Changing a minibinder against a Bacteroidia DUF5606 protein

The target was a DUF5606 domain-containing protein from a Bacteroidia bacterium, possibly a single domain of it. Its site spread across strands, loops and helices, mixing nonpolar and charged side chains.

Target sequence: MELKEVYTVVGKPGLYRYVANAPHGIIMESLLDKKRLRVDMSANVSTLAEIAIYTSEGEFPLWKVLNAMRTYQKEIYAIGKTTTKQEVVDLFAKIVPNYDTERVYESNMRKVMKWYTILSDNGMDDFTTESRDEGKDAKADRQESPNE

Starting 72-residue minibinder: SLFSLFKNPYEALYYARKLVREGRSEELARRILRDAGYSEEVVERTVRIYKGGERKQIDETPEEIERRAAAQ

Predicted starting complex, target first:
């Protein structure tokens, strides 16, 4: 399972995988609790492969953040209700030292740390997804003709 | 159709956004989105928003992305 196959839905906790098409939408399954969720085309759904964190040097792709989190796995798994804002922010600063303090909130940090635990629990340990999709690129290029 | 390259509309949306962010064919991105069933409003907004080359931030809505793109 690659990050481009993992989805987040704004307003919903957890992460999802695609299951099937359905009339007027798709069926997804939660990686947390295996419950199914039906979403339509208007839902705010994104793959994790298209998400980034802002830094002082521009955007930093989420997959790089997740890979860096592997060094701090014990600390990330320990995050919970009693963990203070300062403790979360201090840990995140070790992972992404130059994060944009005006754009990246503690709630974003906690969310990515939670995503890391979900992905790790589902057996992911390399989050790299920067490779070009040469198969789709080649097929798309051949199908630029107007017809058909 | 170009949608046959994709398992579902959200995979198509991701790829179209990627094409636009990378400065590749905007027309191909539009065709992919139309074939996936997105409205013309969504098609044109997607191209407009992602031309700046930036990915989404966590939990951004299309409206939020549009506002920050317009502020630049």
């Amino acid at each position: 399972m690659e990050l481009k196959e993992v989805y987040t839905v704004v307003g919903k906790p957890g992460l999802y995988r695609y299951v099937a098409n359905a009339p007027h939408g798709i069926i997804m399954e939660s990686l947390l609790d295996k419950k199914r969720l039906r979403v339509d085309m208007s839902a705010n759904v994104s793959t994790l492969a298209e998400i980034a964190i802002y830094t002082s040097e521009g955007e930093f792709p989420l997959w790089k953040v997740l890979n860096a989190m592997r060094t701090y796995q014990k600390e990330i798994y320990a995050i919970g209700k009693t963990t203070t804002k300062q403790e979360v922010v201090d840990l995140f600063a070790k992972i992404v030292p130059n994060y944009d303090t005006e754009r990246v909130y503690e709630s974003n940090m906690r969310k990515v740390m939670k995503w890391y635990t979900i992905l790790s629990d589902n057996g992911m340990d390399d989050f790299t997804t920067e490779s070009r999709d040469e198969g789709k690129d080649a097929k798309a290029d051949r199908q630029e003709s107007p017809n058909e | 159709s170009l949608f046959s390259l994709f398992k579902n509309p959200y995979e198509a949306l991701y790829y179209a956004r990627k094409l636009v962010r990378e400065g590749r064919s905007e027309e191909l991105a539009r065709r992919i989105l139309r074939d996936a069933g997105y409205s013309e409003e969504v098609v044109e907004r997607t191209v407009r928003i992602y031309k700046g080359g930036e990915r989404k931030q966590i939990d951004e809505t299309p409206e939020e992305i549009e506002r920050r793109a317009a502020a630049q």

Every structure and effect described here was computed, and none was confirmed by experiment. Each mutant was made from the best design so far and compared with it. Replaced residues always belong to the binder, and the residues they contact belong to the target.

The Gly37Asn replacement was predicted to be neutral for affinity and was not kept. Both residues only grazed target Met41 from a loop, so the added amide found no evident partner.

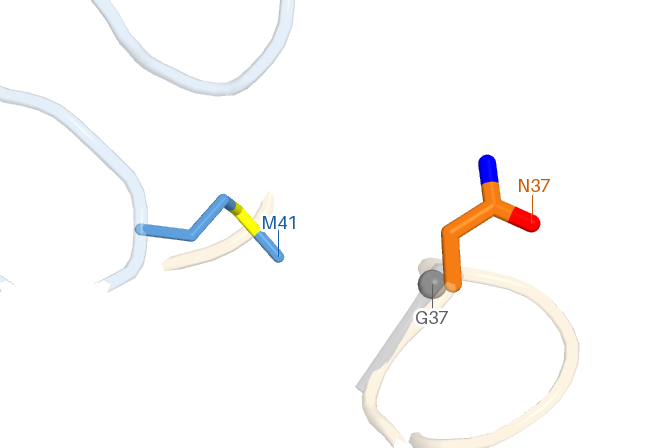
Gly37Asn near target Met41, with the old side chain gray, the new one orange and target residues blue. In every panel, a dashed line is a polar contact in that particular model; the text counts only contacts that most of the models share.

Predicted binding under Tyr10Phe was improved, and this mutant became the best design so far. In the first helix, tyrosine had lain against target Tyr7, Ile26, Met41 and Val45 and hydrogen-bonded to the backbone of Asp40 and Ala43. Phenylalanine gave up those bonds and Tyr7 but reached Val39. This greasy patch probably suited a plain ring, which has no hydroxyl to strip of water.

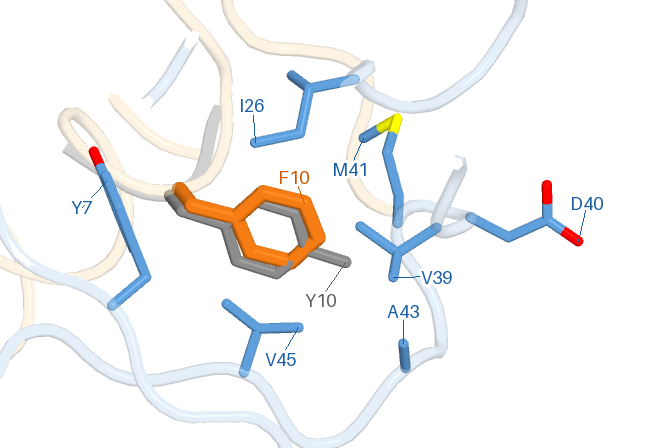
Tyr10Phe with target Tyr7, Ile26, Val39, Met41 and Val45.

With Asn8Ser and Glu11Asp together, predicted binding moved neither up nor down, and the pair was dropped. Serine in the opening loop kept target Tyr18 but lost Ile26 and a hydrogen bond to Tyr7. The shorter acid in the first helix still formed the salt bridge with Lys136.

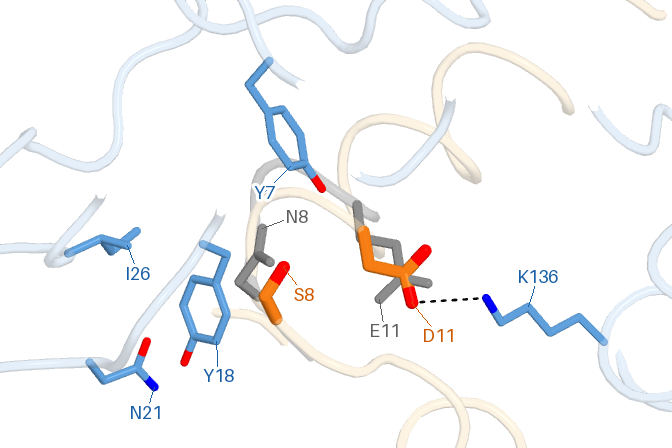
Asn8Ser and Glu11Asp with target Tyr7, Tyr18, Ile26 and Lys136.

The Arg31Glu mutant was modelled as an equivalent binder and was not retained. Arginine in the second helix had only brushed target Gln143, Glu144 and Glu148, and glutamate made no lasting contact. Such a marginal position could apparently absorb a charge reversal.

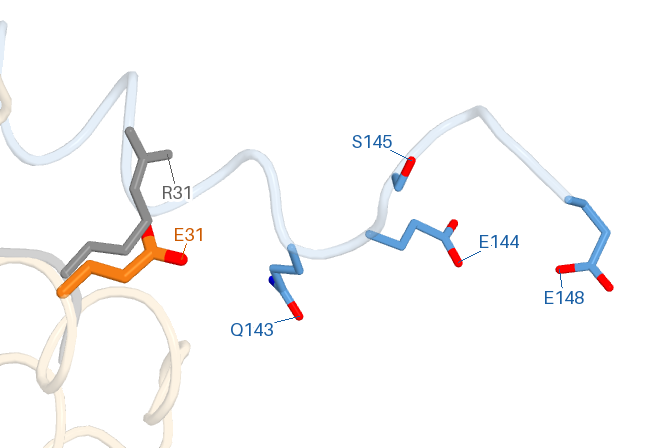
Arg31Glu with target Gln143, Glu144 and Glu148.

Judged against the best design so far, the mutant carrying Tyr14His, Lys56Glu and Thr61Gln had a looser predicted hold and was discarded. Histidine in the first helix gained a hydrogen bond to target Glu50 but lost tyrosine's contacts with Lys4 and Asp133. Loop residue Glu56 kept its backbone bonds but lost Asn44 and brought negative charge close to Glu50, while position 61 stayed peripheral. Repulsion was plausible, though no replacement could be singled out.

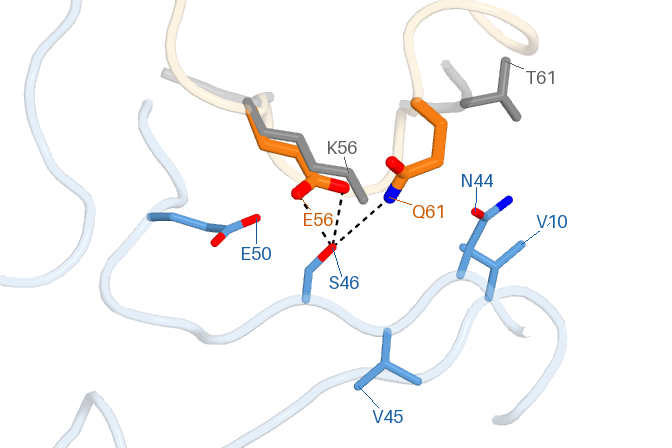
Lys56Glu and Thr61Gln with target Val10, Asn44, Ser46 and Glu50.

The combination of Tyr14Phe and Arg55Lys left predicted affinity about the same and was set aside. Phenylalanine lost the hydrogen bond to target Asp133 and shifted toward Tyr7, Val45 and Ser46, still touching Thr47. Lysine at loop position 55 lost arginine's salt bridge to Glu59 but added a backbone bond to Tyr54. Losses and gains may have balanced.

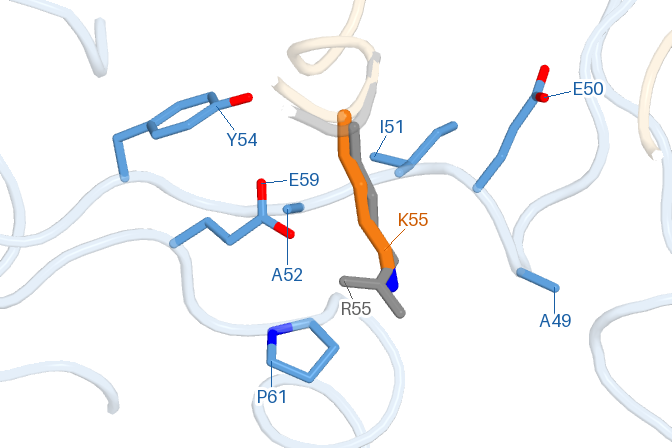
Arg55Lys with target Glu50, Ala52, Tyr54 and Glu59.

Under Tyr14Leu, predicted binding was severely impaired, so tyrosine stayed. Its ring had spanned target Lys4, Thr47, Ala49 and Glu50 while its hydroxyl bonded to Asp133. Leucine reached only Tyr7 and Thr47. Since phenylalanine had been tolerated in the previous pair, the broad, flat ring probably mattered more than the hydroxyl.

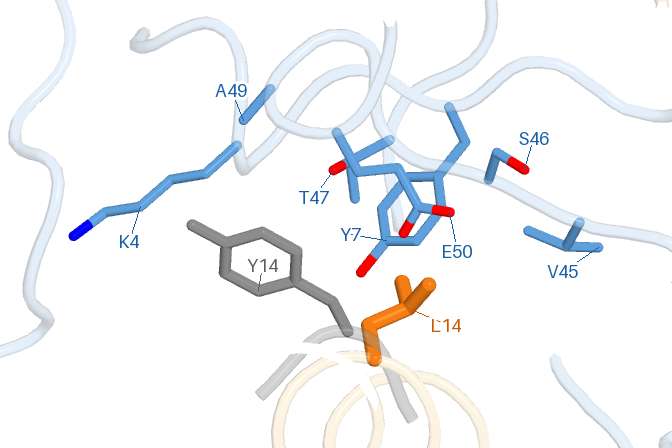
Tyr14Leu with target Lys4, Tyr7, Thr47, Ala49 and Glu50.

Phe6His, Arg31Pro and Gly53Met together sent predicted binding sharply downward and were abandoned. Loop residue Phe6 had rested against target Lys136, while Arg31 and loop residue Gly53 had been marginal. The mutant could not be placed reliably on the target, so contacts offered no explanation. Proline may have disrupted the second helix, but it was not tested alone.

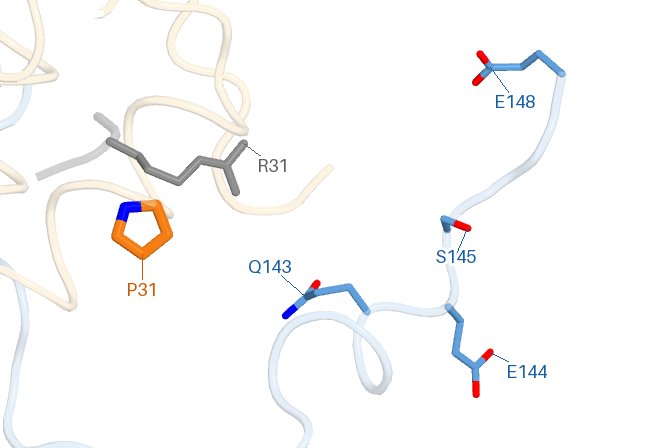
Arg31Pro with target Gln143, Glu144 and Glu148.

Arg55Lys on its own gave a weaker predicted binder and was not kept. Lysine held on to target Ala52 and Glu59 but lost the salt bridge and the contacts with Glu50, Ile51 and Pro61. Positive charge alone seemed a poor substitute for arginine's broad, flat end group. The result also suggested that Tyr14Phe had compensated in the earlier pair.

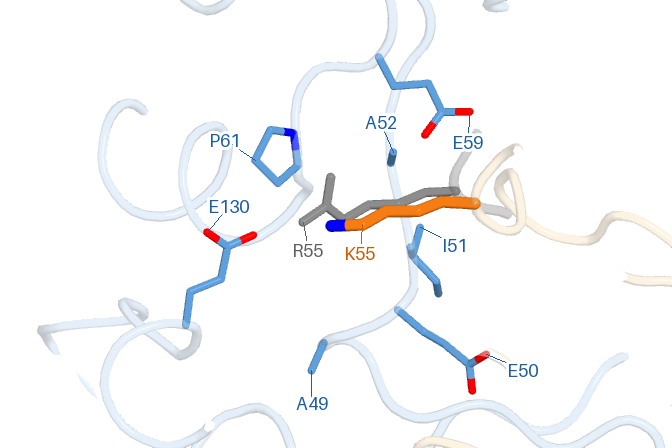
Arg55Lys with target Glu50, Ile51, Ala52, Glu59 and Pro61.

With Lys56Pro and Gln57Ser, the predicted hold was firmer, making this the best design so far. Proline gave up lysine's hydrogen bonds to target Asn44, Ser46 and Glu50, but leaned against Glu50 and kept the backbone pairing with Ala52. Serine stayed against Tyr54 and moved its hydrogen bond from that residue's backbone to Ala52's. A stiffer loop may have fitted this target strand better, though the credit belonged to the pair.

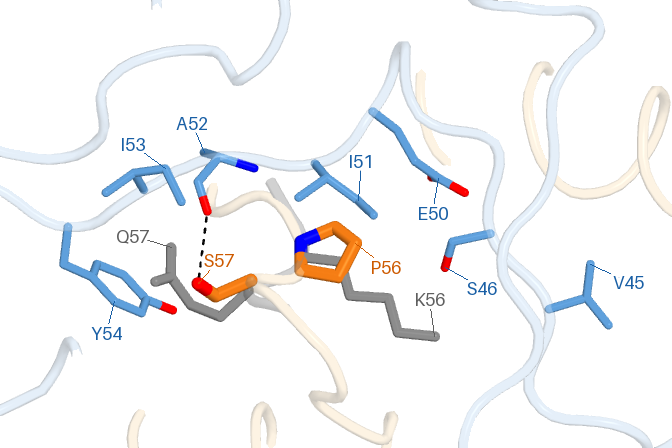
Lys56Pro and Gln57Ser with target Ser46, Glu50, Ala52 and Tyr54.

The Glu11Ser and Tyr14Lys replacements reduced predicted affinity and were dropped. Serine could not maintain the salt bridge to target Lys136. Lysine formed a new one with Asp137 and still met Thr47 and Glu50, but lost Ala49. The new ion pair apparently did not make up for losing both the old one and the ring.

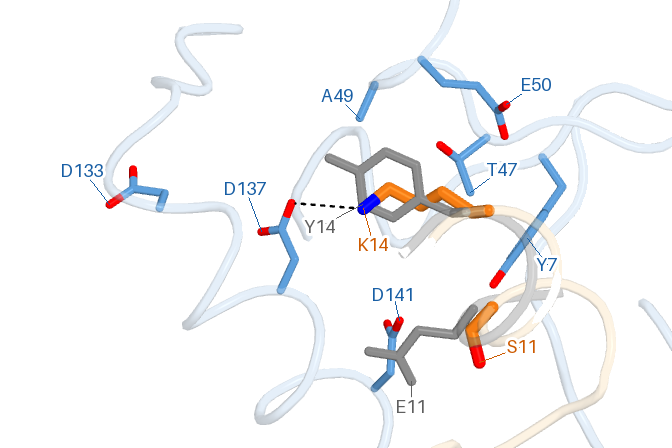
Glu11Ser and Tyr14Lys with target Thr47, Ala49, Glu50 and Asp137.

Binding under Leu13Ile, Arg17Ser and Gln72Phe was computed to be impaired, and none was carried forward. From the first helix, Arg17 had bonded to the backbone of target Val45 and formed a salt bridge with Glu50, both lost with serine. Position 13 in that helix and position 72 at the chain's end lost only glancing contacts. Arginine's removal was the likeliest cause, though it was not isolated.

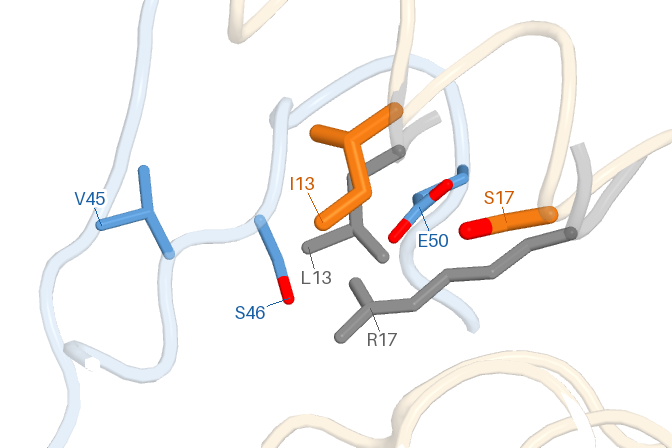
Leu13Ile and Arg17Ser with target Val45, Ser46 and Glu50.

For Leu2Phe, Tyr14Leu and Pro56Ile, predicted binding fell steeply, and the mutant was discarded. Phenylalanine in the opening loop added target Lys136, Lys139 and Ala140 to its Gln143 contact, and isoleucine preserved proline's contacts. Leu14 again lost Ala49 and Glu50. Its earlier result as a lone replacement made it the main suspect.

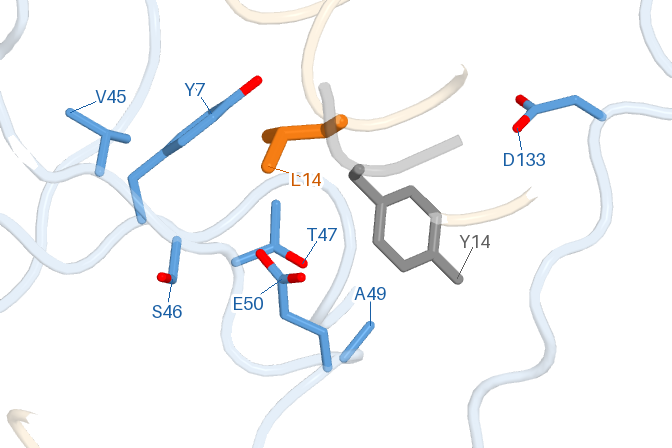
Tyr14Leu with target Tyr7, Thr47, Ala49 and Glu50.

The Tyr38Trp and Val42Glu mutant was an equivalent binder by prediction and was not adopted. Tryptophan rested on target Met41 from its loop, as tyrosine had. In the third helix, glutamate just reached Ser42 where valine had made no stable contact, so neither replacement added much to the interface.

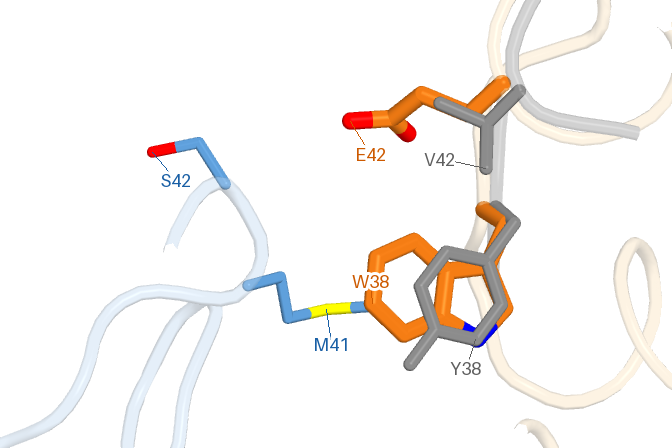
Tyr38Trp and Val42Glu with target Met41 and Ser42.

With Arg55Tyr, the predicted hold was neither firmer nor looser, and arginine stayed. Tyrosine lost target Ala49, Glu50 and the Glu59 salt bridge, but still lay against Ala52 and Glu59 and made a backbone bond to Tyr54. At least beside the altered loop, charge was dispensable here. A flat group may have mattered more, which would also fit lysine's poorer showing alone.

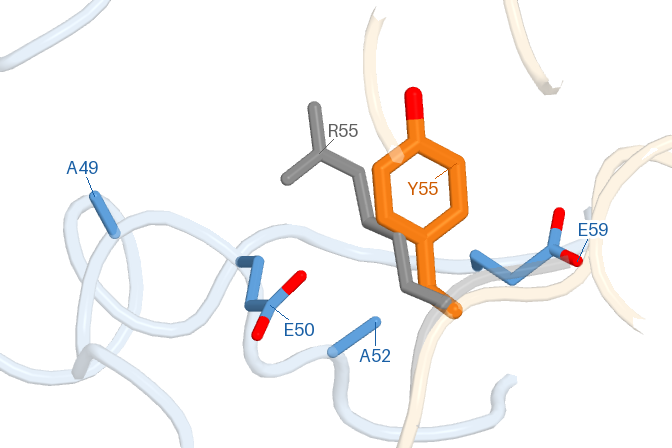
Arg55Tyr with target Ala49, Glu50, Ala52 and Glu59.

The Ser25Asp replacement had no clear effect on predicted affinity and was left out. Serine in this loop had hydrogen-bonded to target Glu144, whereas aspartate made no persistent contact. The bond was probably worth little, as is common where water competes.

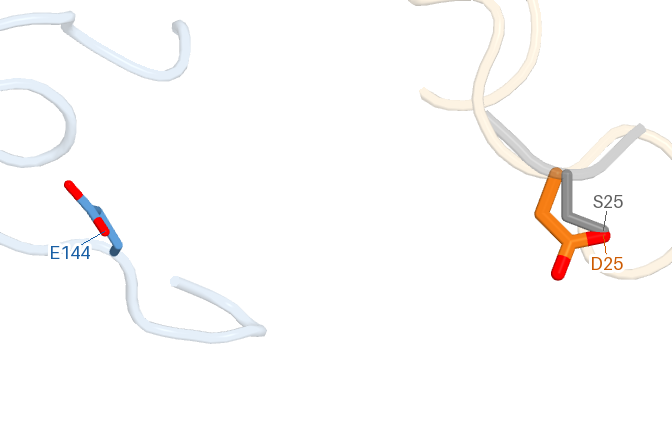
Ser25Asp with target Glu144.

Under Tyr38Trp, Val42Glu and Glu54Leu, predicted binding improved, and all three entered the best design so far. Trp38 again lay on target Met41, which Glu42 just brushed. Loop residue Glu54 had skimmed Tyr54 and Glu59, and leucine skimmed only Glu59. Since the other two replacements had been neutral together, Glu54Leu made the difference in this setting. The contacts did not show why, though removing an acid near Glu59 may have eased repulsion.

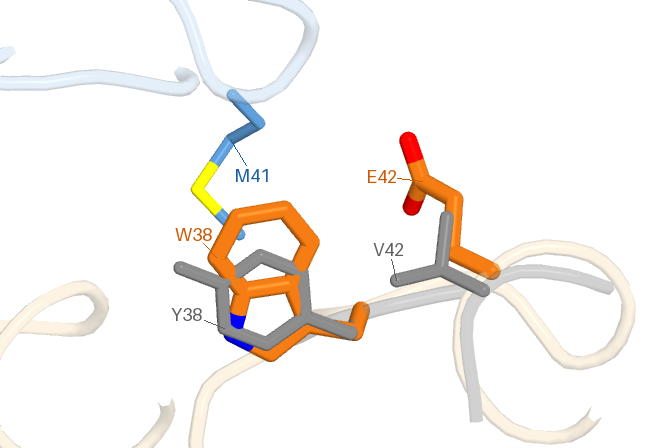
Tyr38Trp and Val42Glu with target Met41.

Leu5Phe, Pro56Arg and Arg68Trp drove predicted binding far down and were not kept. Residue 5 in the opening loop traded target Ala140 for Lys139, and Arg56 lost Ile51 while gaining a bond to Ser46. In the fourth helix, Arg68 had touched Arg103, bonded to Tyr54 and formed a salt bridge with Glu59, all of which tryptophan lost. That loss and the removal of proline's stiffness could both have contributed.

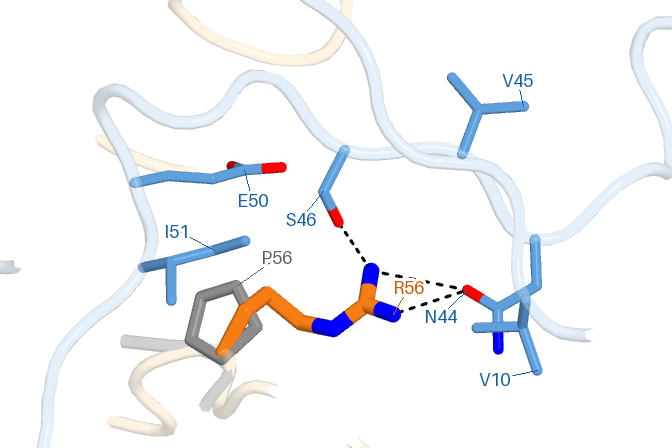
Pro56Arg with target Ser46, Glu50 and Ile51.

The Leu19Arg and Leu28Ile mutant was modelled as an equivalent binder and was not retained. In the first helix, arginine turned a faint contact with target Asp141 into a salt bridge and bonded to the backbone of Asp137. In the second, isoleucine largely withdrew from Ala140, Asp141 and Glu144. The polar gain may have offset the looser fit.

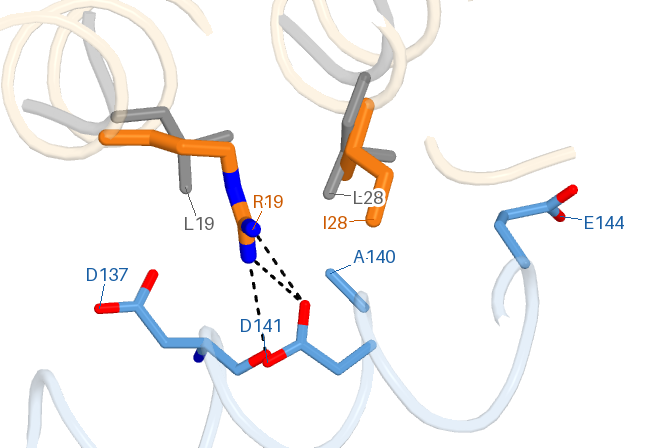
Leu19Arg and Leu28Ile with target Asp137, Ala140, Asp141 and Glu144.

The best design overall carried Tyr10Phe, Tyr38Trp, Val42Glu, Glu54Leu, Lys56Pro and Gln57Ser. It was predicted to bind far better than the starting design, with a confidently modelled interface.

Final sequence: SLFSLFKNPFEALYYARKLVREGRSEELARRILRDAGWSEEEVERTVRIYKGGLRPSIDETPEEIERRAAAQ

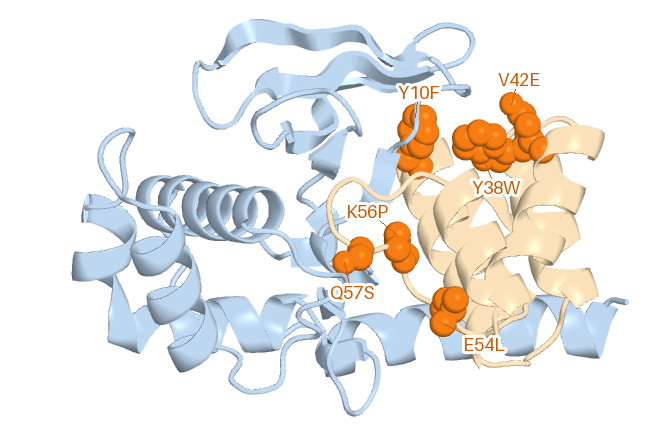
The final complex, with the target pale blue, the binder pale orange and side chains that differ from the start as orange spheres.

The predictions favored two aromatic anchors in the binder's first helix: phenylalanine at 10 against target Ile26, Val39, Met41 and Val45, and a ring such as tyrosine at 14 across Thr47, Ala49 and Glu50. Around them, the favored designs kept an acid at 11 for target Lys136 and arginine at 17 for Glu50.

Along the target strand around Ala52, the predictions favored leucine over glutamate at binder position 54, arginine or tyrosine at 55, and the Pro56 and Ser57 pair. Binder Ile58 against target Ile53, Val112 and Trp115, and binder Asp59 against Lys111, belonged to the final interface but were never varied. Arginine at 68, facing target Tyr54 and Glu59, appeared worth keeping.

The clearest replacements to avoid were leucine at 14 and, on its own, lysine at 55. Proline in the second helix and an acid at 56 were suspect, although both were tested only in combinations.